A minibinder for a nucleoside deaminase

The target was a nucleoside deaminase from a Bacteroidales bacterium.

Target sequence: MLNSNEVYIKKSETIATGKGMCLSAGAVMVYKDKEIYATASQTLEEDDPTAHAAVIAIRKTRVLQHAFLLNDYELYLSEKPCPMCLTAIEQAKIKKLHYVEKQKIKYMELSREDLMNSYSLWEF

Starting binder sequence: QTAAEAEREDRFLQNFHIEMIMSLEETLAVARRRGKPRLVGNTNFYIGLNERQLAAVRARRAERAQ

Backbone model:
């Protein structure tokens, strides 16, 4: 039996148009265990390198829910977010991020400090 | 802002721009394979912006290290 996180991750993977790249990922936005919006990246369809699934999900959720800050929402991604997407997620104040990396479900409670640390500095 | 704080922020920005370029290069490769010239152009534009910012960050870090 799948728990709620596994259900939403599976949906994000089903919606995705490809594997291994954020440009072809799927995203599911959730509020209190209810799916609010689900989408694939639209990069190819819109000729827009910024039209990633996470960005679209944030924009559509803001419209549908009449809200700018999404701090009580959870986002489920079929891929590890690229730097653009991760920054957009943090700016929307979405604290709970679930994503797939190397076929494993990962969880991050996202903060500005976590964003700063996500780009490790190997040059020490 | 202290020199240590400025250096920490510039390390973040350097890594941010490097990873953005890598991600955009993936998009560029797909756009070329799919014959999407508008996406190729738009993606190259964003790569160029990130390359200019990366160069500026590297110059700033090098100056601080002297």
């Amino acid at each position: 039996m799948l728990n709620s996180n596994e259900v939403y991750i599976k949906k994000s993977e089903t919606i995705a148009t490809g594997k291994g790249m954020c440009l072809s990922a799927g995203a599911v936005m959730v509020y209190k265990d209810k799916e609010i919006y689900a989408t694939a990246s639209q990069t190819l369809e819109e000729d827009d390198p910024t039209a990633h699934a996470a960005v679209i999900a944030i924009r559509k959720t803001r419209v549908l829910q009449h809200a700018f800050l999404l701090n009580d929402y959870e986002l489920y991604l079929s891929e590890k977010p690229c730097p653009m997407c991760l920054t957009a997620i943090e700016q929307a104040k979405i604290k709970k991020l679930h994503y797939v990396e190397k076929q494993k479900i990962k969880y991050m409670e996202l903060s500005r400090e976590d964003l700063m640390n996500s780009y490790s500095l190997w040059e020490f | 802002q202290t020199a240590a704080e400025a250096e920490r922020e510039d390390r973040f920005l350097q890594n941010f721009h490097i990873e953005m370029i890598m991600s955009l290069e993936e998009t560029l490769a797909v756009a070329r394979r799919r014959g999407k010239p508008r996406l190729v152009g738009n993606t190259n534009f964003y790569i160029g912006l990130n390359e200019r910012q990366l160069a500026a960050v590297r110059a700033r870090r090098a100056e601080r290290a002297q």

Every structure and change in binding described here was predicted by computation, not measured.

In the first trial, the binder bearing Gln14 to Glu, Phe16 to Asp and Glu19 to Gln was predicted to engage the target less tightly than the starting design, which remained the current lead. All three positions lay in the binder's first helix. Asp16 met the target's Tyr119 instead of Pro83, Gln19 kept Pro83 but lost Tyr119, and position 14 made no lasting contact. Placing a charge beside these ring-shaped side chains may have been costly.

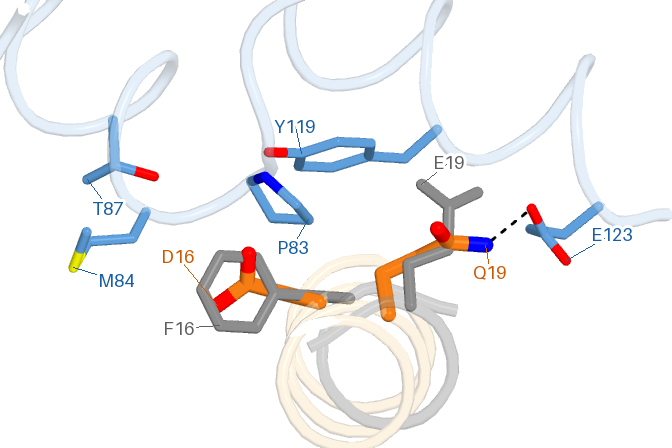
Glu19 to Gln and Phe16 to Asp near the target's Pro83 and Tyr119, with old side chains in gray, new ones in orange and target residues in blue. Dashes in these pictures mark polar contacts in a single prediction; the text follows the consensus of the predictions, so the two can differ.

With Asn42 to Arg and Val57 to Ala, both in the second helix, engagement was expected to be enhanced, and this variant became the current lead. Like the asparagine, Arg42 hydrogen-bonded to the backbone of the target's Asp47 and rested against Pro49. Position 57 stayed clear of the target. A positive charge might suit this acidic stretch, but the unchanged contacts did not explain the gain.

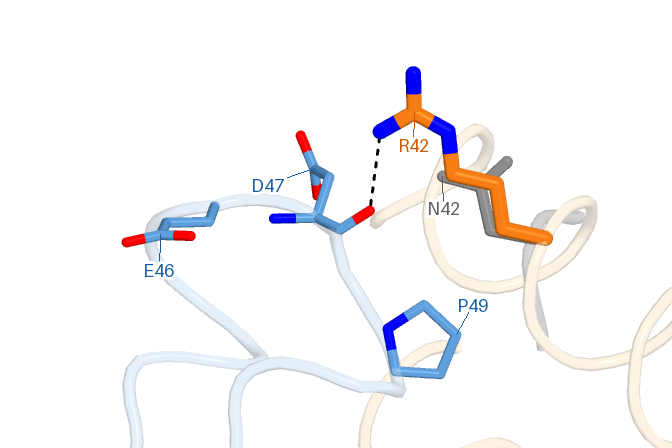
Asn42 to Arg beside the target's Glu46, Asp47 and Pro49.

Were the binder to take on Glu9 to Met and Thr27 to Val, the predicted result would be a large loss of binding. Met9 settled against the target's Met116, which the glutamate had only grazed. Val27 leaned on the target's Leu23, where the threonine had brushed Leu23, Thr43 and Pro49. The binder's Phe16 lost contact with Tyr119, but little else accounted for so large a drop.

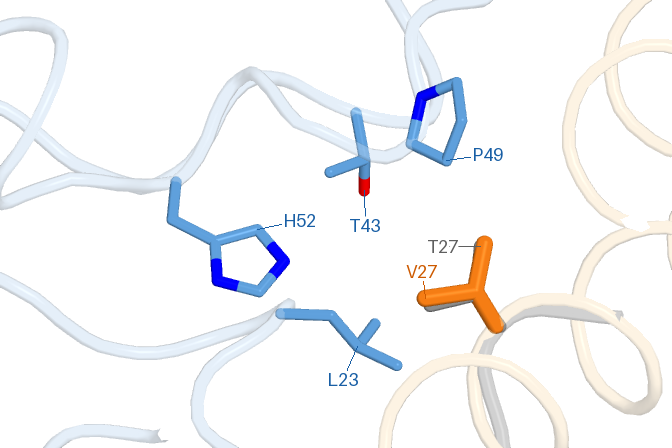
Thr27 to Val among the target's Leu23, Thr43, Pro49 and His52.

The Lys36 to Thr and Arg42 to Lys variant's predicted engagement faded sharply. From the loop between the helices, Lys36 had formed a salt bridge with the target's Asp47, lain against Leu44 and hydrogen-bonded to its backbone. The short, uncharged threonine only skimmed Asp47. Since Lys42 kept the arginine's contacts, position 36 was the likelier cause.

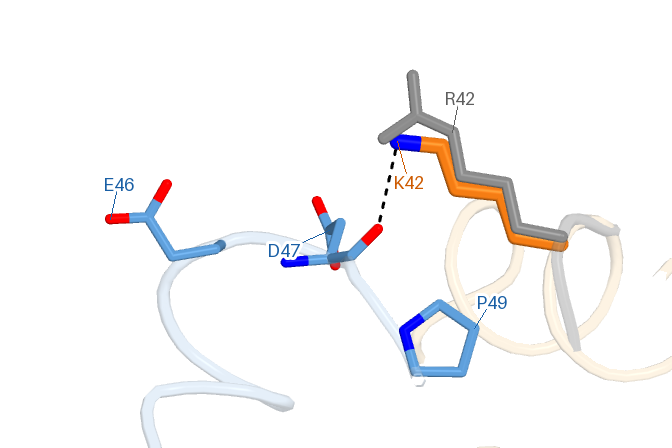
Arg42 to Lys near the target's Glu46, Asp47 and Pro49.

The variant combining Asn15 to Ala, Phe16 to His and Glu19 to Leu was modelled as about as good a binder as the current lead, and was not kept. Ala15 gave up a hydrogen bond to the backbone of the target's Tyr119 but touched that residue and Phe124. His16 and Leu19 both preserved contact with Pro83 and Tyr119. Small gains and losses may have cancelled.

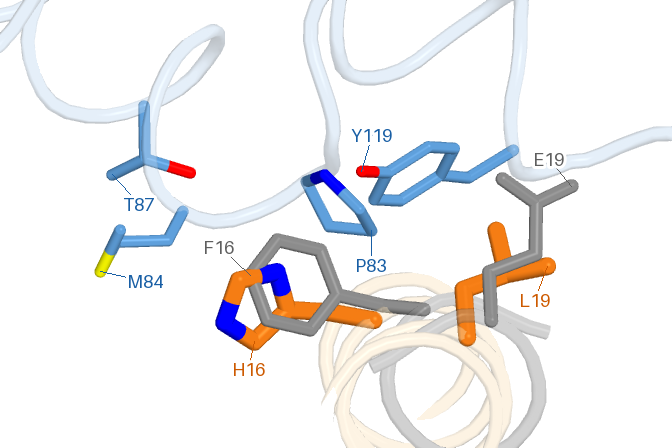
Phe16 to His and Glu19 to Leu beside the target's Pro83, Met84, Thr87 and Tyr119.

The binder bearing Leu39 to Thr and Arg42 to Asn was predicted to engage the target far less tightly than the current lead, and could not be placed on it reliably. Leu39 had nestled among the target's Thr43, Leu44, Asp47, Asp48 and Pro49. The starting design had bound in the model with Asn42, so suspicion fell mainly on the smaller, more polar Thr39.

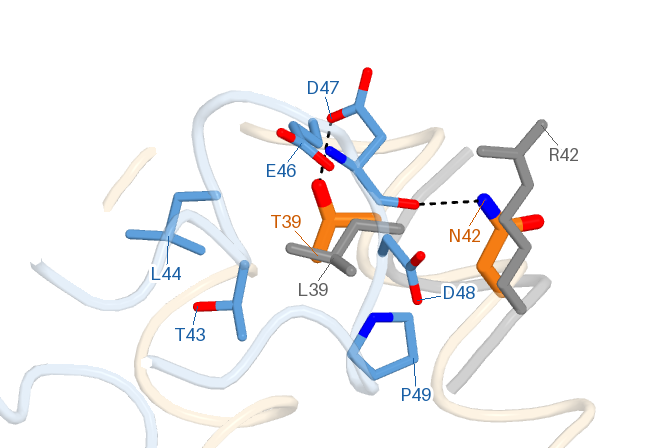
Leu39 to Thr and Arg42 to Asn by the target's Thr43, Leu44, Asp47 and Pro49.

When the binder took on Arg32 to Glu in the first helix and Leu49 to Gln and Ala56 to Gly in the second, its computed engagement was enhanced, and all three were carried forward. None of these positions held a contact with the target before or after, so the interface offered no explanation. An indirect effect on the binder's own structure was possible.

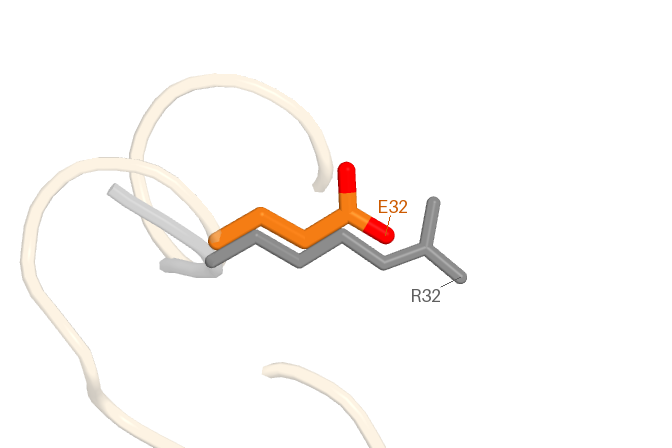
Arg32 to Glu, with no target residue near enough to be drawn.

Introducing Phe12 to Asn and Leu39 to Phe resulted in a large predicted loss of binding, with no trustworthy arrangement of the complex. Phe12 had covered the target's Leu115, Met116 and Tyr119, a hydrophobic patch poorly suited to asparagine. A rigid ring might also have crowded the site that Leu39 filled. Either substitution could have been responsible.

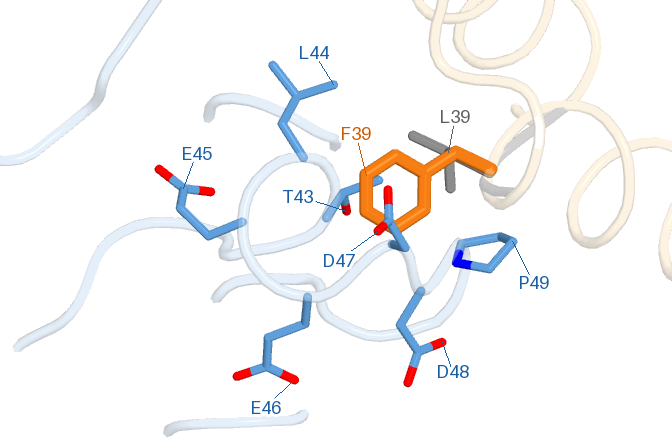
Leu39 to Phe, laid onto the earlier design's pose, beside the target's Thr43 through Pro49.

The Phe16 to Trp and Leu24 to Phe variant's predicted engagement intensified, making it the current lead. Trp16 kept the contacts with the target's Pro83 and Tyr119, reached Met84, and hydrogen-bonded to Thr87 and the Pro83 backbone. Tryptophan offers a broader ring than phenylalanine and an NH group that can donate a hydrogen bond. Phe24 lay against Pro49, which the leucine had scarcely reached, and the binder's Met20 gained contact with Cys82. Both substitutions plausibly helped.

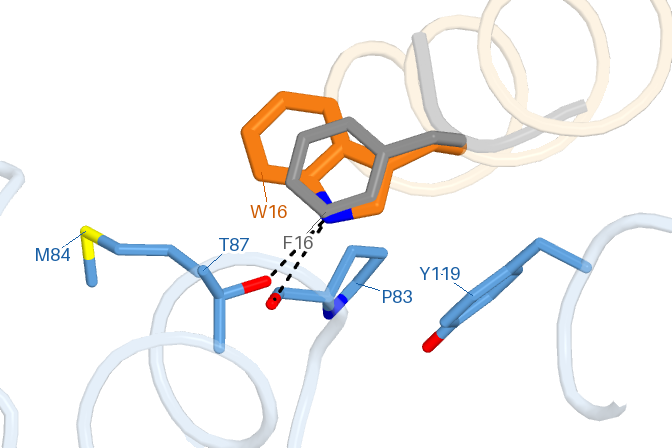
Phe16 to Trp among the target's Pro83, Met84, Thr87 and Tyr119.

The Arg8 to Ser and Tyr46 to Pro variant was predicted to be a far worse binder than the current lead, and no dependable complex emerged. Arg8 had made a salt bridge with the target's Glu113, a hydrogen bond to Asn117 and contact with Met116, while Tyr46 had rested on Pro49 and Thr50. Serine lacks arginine's reach and charge, and proline, having no backbone NH, may have disrupted the second helix.

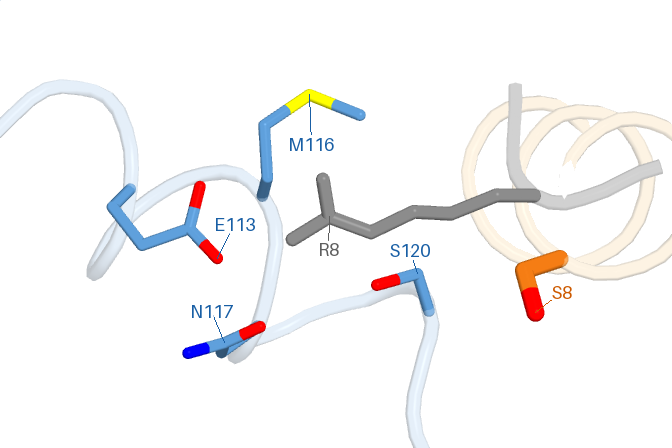
Arg8 to Ser, laid onto the earlier design's pose, near the target's Glu113, Met116, Asn117 and Ser120.

The binder bearing Asn15 to Lys, Trp16 to His and Arg42 to Asn was expected to engage the target much less tightly than the current lead. Lys15 touched the target's Tyr119 and Trp122 but lacked the asparagine's hydrogen bonds to their backbones. His16 retained only the contact with Pro83, while Asn42 matched the arginine's contacts. The damage therefore seemed to lie mostly in the first helix.

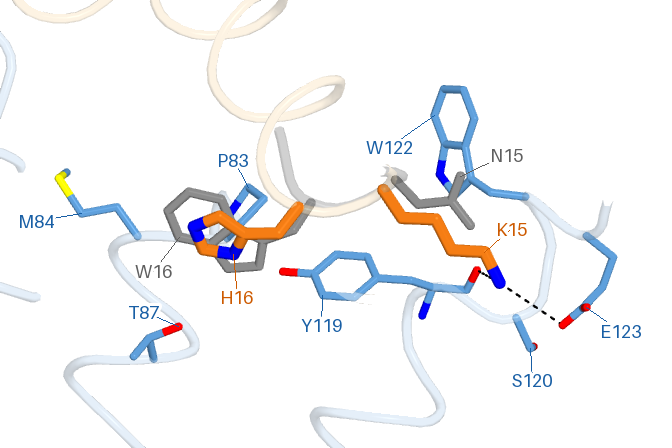
Trp16 to His and Asn15 to Lys near the target's Pro83, Thr87, Tyr119 and Trp122.

With Trp16 to His and Glu19 to Leu, engagement was predicted to be severely impaired. His16 hydrogen-bonded to the target's Tyr119 but lost Met84 and the bonds to Pro83 and Thr87. Leu19 added contact with Phe124, yet the binder's Asn15, though unchanged, lost its bonds to the target backbone. His16 and Leu19 had been tolerated in the fifth trial, but there the comparison was with a design lacking Trp16.

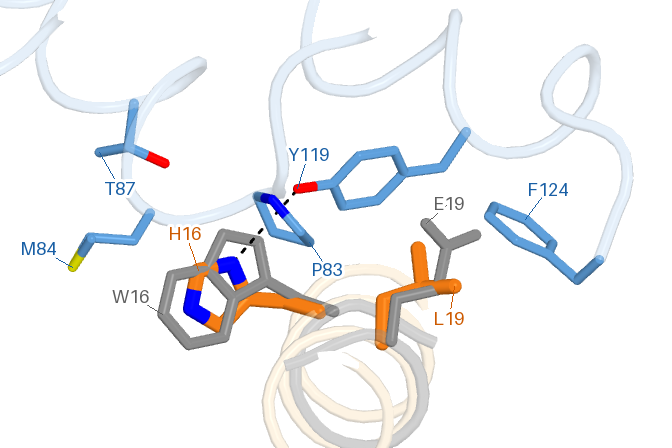
Trp16 to His and Glu19 to Leu beside the target's Pro83, Thr87, Tyr119 and Phe124.

Were the binder to take on Arg8 to Phe, Trp16 to His and Ser23 to Glu, the modelled result would be a steep loss of binding. Phe8 lay against the target's Met116 and Ser120 without the polar links to Glu113 and Asn117, and His16 held only Pro83. Glu23 pressed against His52 and Cys82, which the serine had just brushed, and hydrogen-bonded to the backbone of the target's Cys22 and Leu23. These gains apparently could not offset the losses.

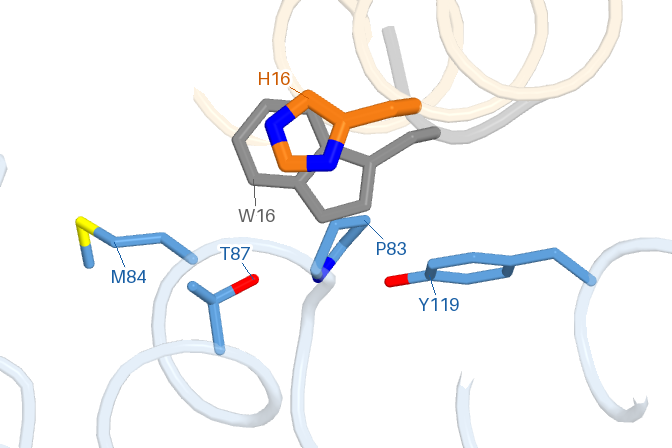
Trp16 to His facing the target's Pro83, Met84, Thr87 and Tyr119.

The Asn15 to Ala and Glu19 to Leu variant's predicted engagement fell away markedly. Ala15 still touched the target's Tyr119 and Trp122 but had no side-chain group to bond with their backbones. Leu19 extended to Trp122 and Phe124, seemingly without compensating. The same pair had made little difference alongside His16 in the fifth trial, suggesting that its effect depended on the surrounding design.

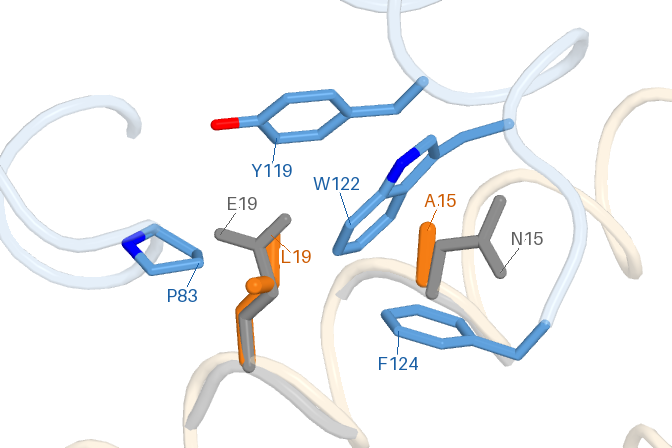
Glu19 to Leu and Asn15 to Ala near the target's Pro83, Tyr119, Trp122 and Phe124.

The variant with Phe12 to Val, Glu19 to Asp and Tyr46 to Phe was computed to be a much worse binder than the current lead. Val12 touched the target's Ser120 but no longer reached Leu115, Asp19 lost Tyr119, and Phe46 kept the tyrosine's contacts. Elsewhere, the binder's Trp16 lost Met84 and its Arg61 lost a salt bridge with Glu123. Shortening two side chains probably loosened the fit around the first helix.

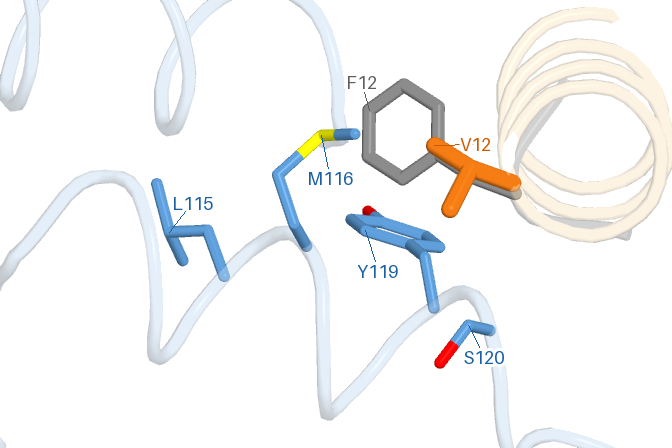
Phe12 to Val against the target's Leu115, Met116, Tyr119 and Ser120.

The binder bearing Arg8 to Asn and Val30 to Asp was predicted to engage the target far less tightly than the current lead. Asn8 lost the arginine's contacts and merely grazed the target's Ser120. Val30 had sat against the target's Met21, Leu23 and Leu44, whereas Asp30 hardly met the two leucines. A carboxylate is costly to bury among such hydrophobic side chains, so both ends of the first helix probably suffered.

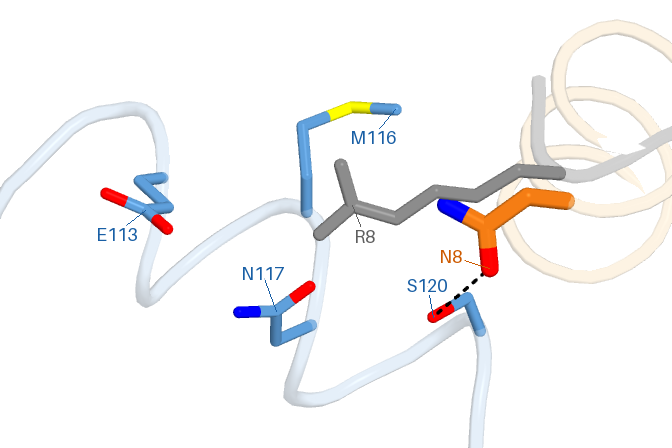
Arg8 to Asn near the target's Glu113, Met116, Asn117 and Ser120.

When the binder took on Met20 to Phe and Leu39 to Ile, its expected engagement was greatly impaired. Phe20 kept the target's Pro83 and Met84 but lost Cys82, and the binder's neighbouring Trp16 lost Met84 and its bond to the Pro83 backbone. Ile39 no longer touched Asp48. Both replacements were hydrophobic, so shape probably mattered: phenylalanine is stiffer than methionine, and isoleucine branches closer to the backbone than leucine.

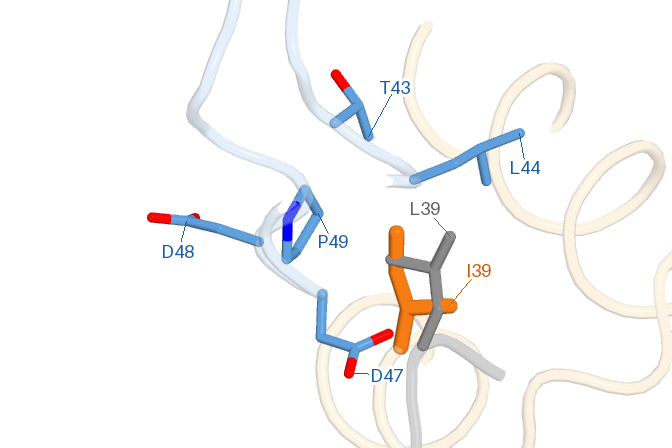
Leu39 to Ile among the target's Thr43, Leu44, Asp47, Asp48 and Pro49.

Introducing Arg8 to Ser and Glu19 to Phe resulted in a predicted loss of binding. Ser8 gave up the target's Glu113, Met116 and Asn117 for a faint touch on Ser120. Phe19 kept Pro83 and Tyr119 and added Phe124, which may have softened the loss. The drop was smaller than when Ser8 accompanied Pro46, hinting that the proline had done harm of its own.

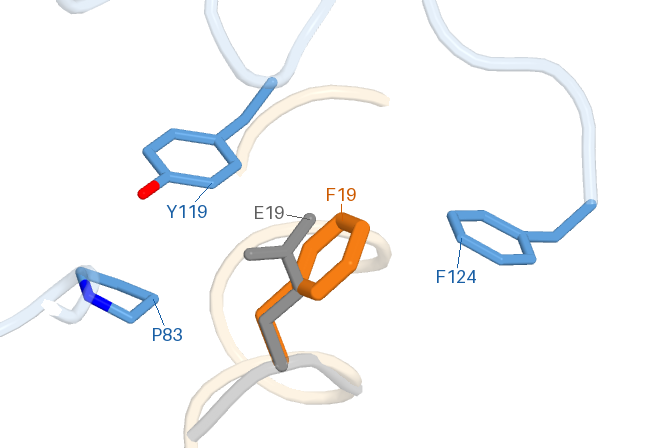
Glu19 to Phe beside the target's Pro83, Tyr119 and Phe124.

The best design overall came from the ninth trial and was predicted to bind far better than the starting design, with a confidently modelled interface. It carried Phe16 to Trp, Leu24 to Phe, Arg32 to Glu, Asn42 to Arg, Leu49 to Gln, Ala56 to Gly and Val57 to Ala.

Final binder sequence: QTAAEAEREDRFLQNWHIEMIMSFEETLAVAERRGKPRLVGRTNFYIGQNERQLAGARARRAERAQ

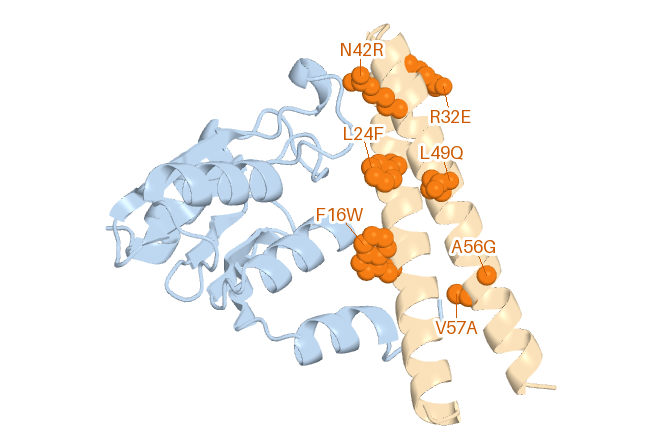
The whole final complex, with the target in pale blue, the binder in pale orange and side chains that differ from the start as orange spheres.

Because substitutions always came in groups, no position's contribution was isolated. Along the binder's first helix, the predictions favored a long, positive Arg8 for the target's Glu113, an aromatic Phe12 over Leu115, Met116 and Tyr119, and Asn15 for bonding to the backbone of Tyr119 and Trp122. Around the target's Pro83, they favored the broad, hydrogen-bonding Trp16 and a flexible Met20, and no variant that replaced Glu19 came out ahead. Further along, they favored the binder's Phe24 against Pro49 and a nonpolar Val30 against Met21, Leu23 and Leu44.

For the target's stretch from Thr43 to Thr50, the predictions favored a positive Lys36 for Asp47, leucine's particular shape at position 39, Arg42 along the Asp47 backbone and the ring of Tyr46 over Pro49 and Thr50. They weighed against shortening these side chains, putting acids at binder positions 16 or 30, swapping Trp16 for histidine, placing proline in the second helix, and giving up salt bridges or backbone hydrogen bonds for extra hydrophobic contact.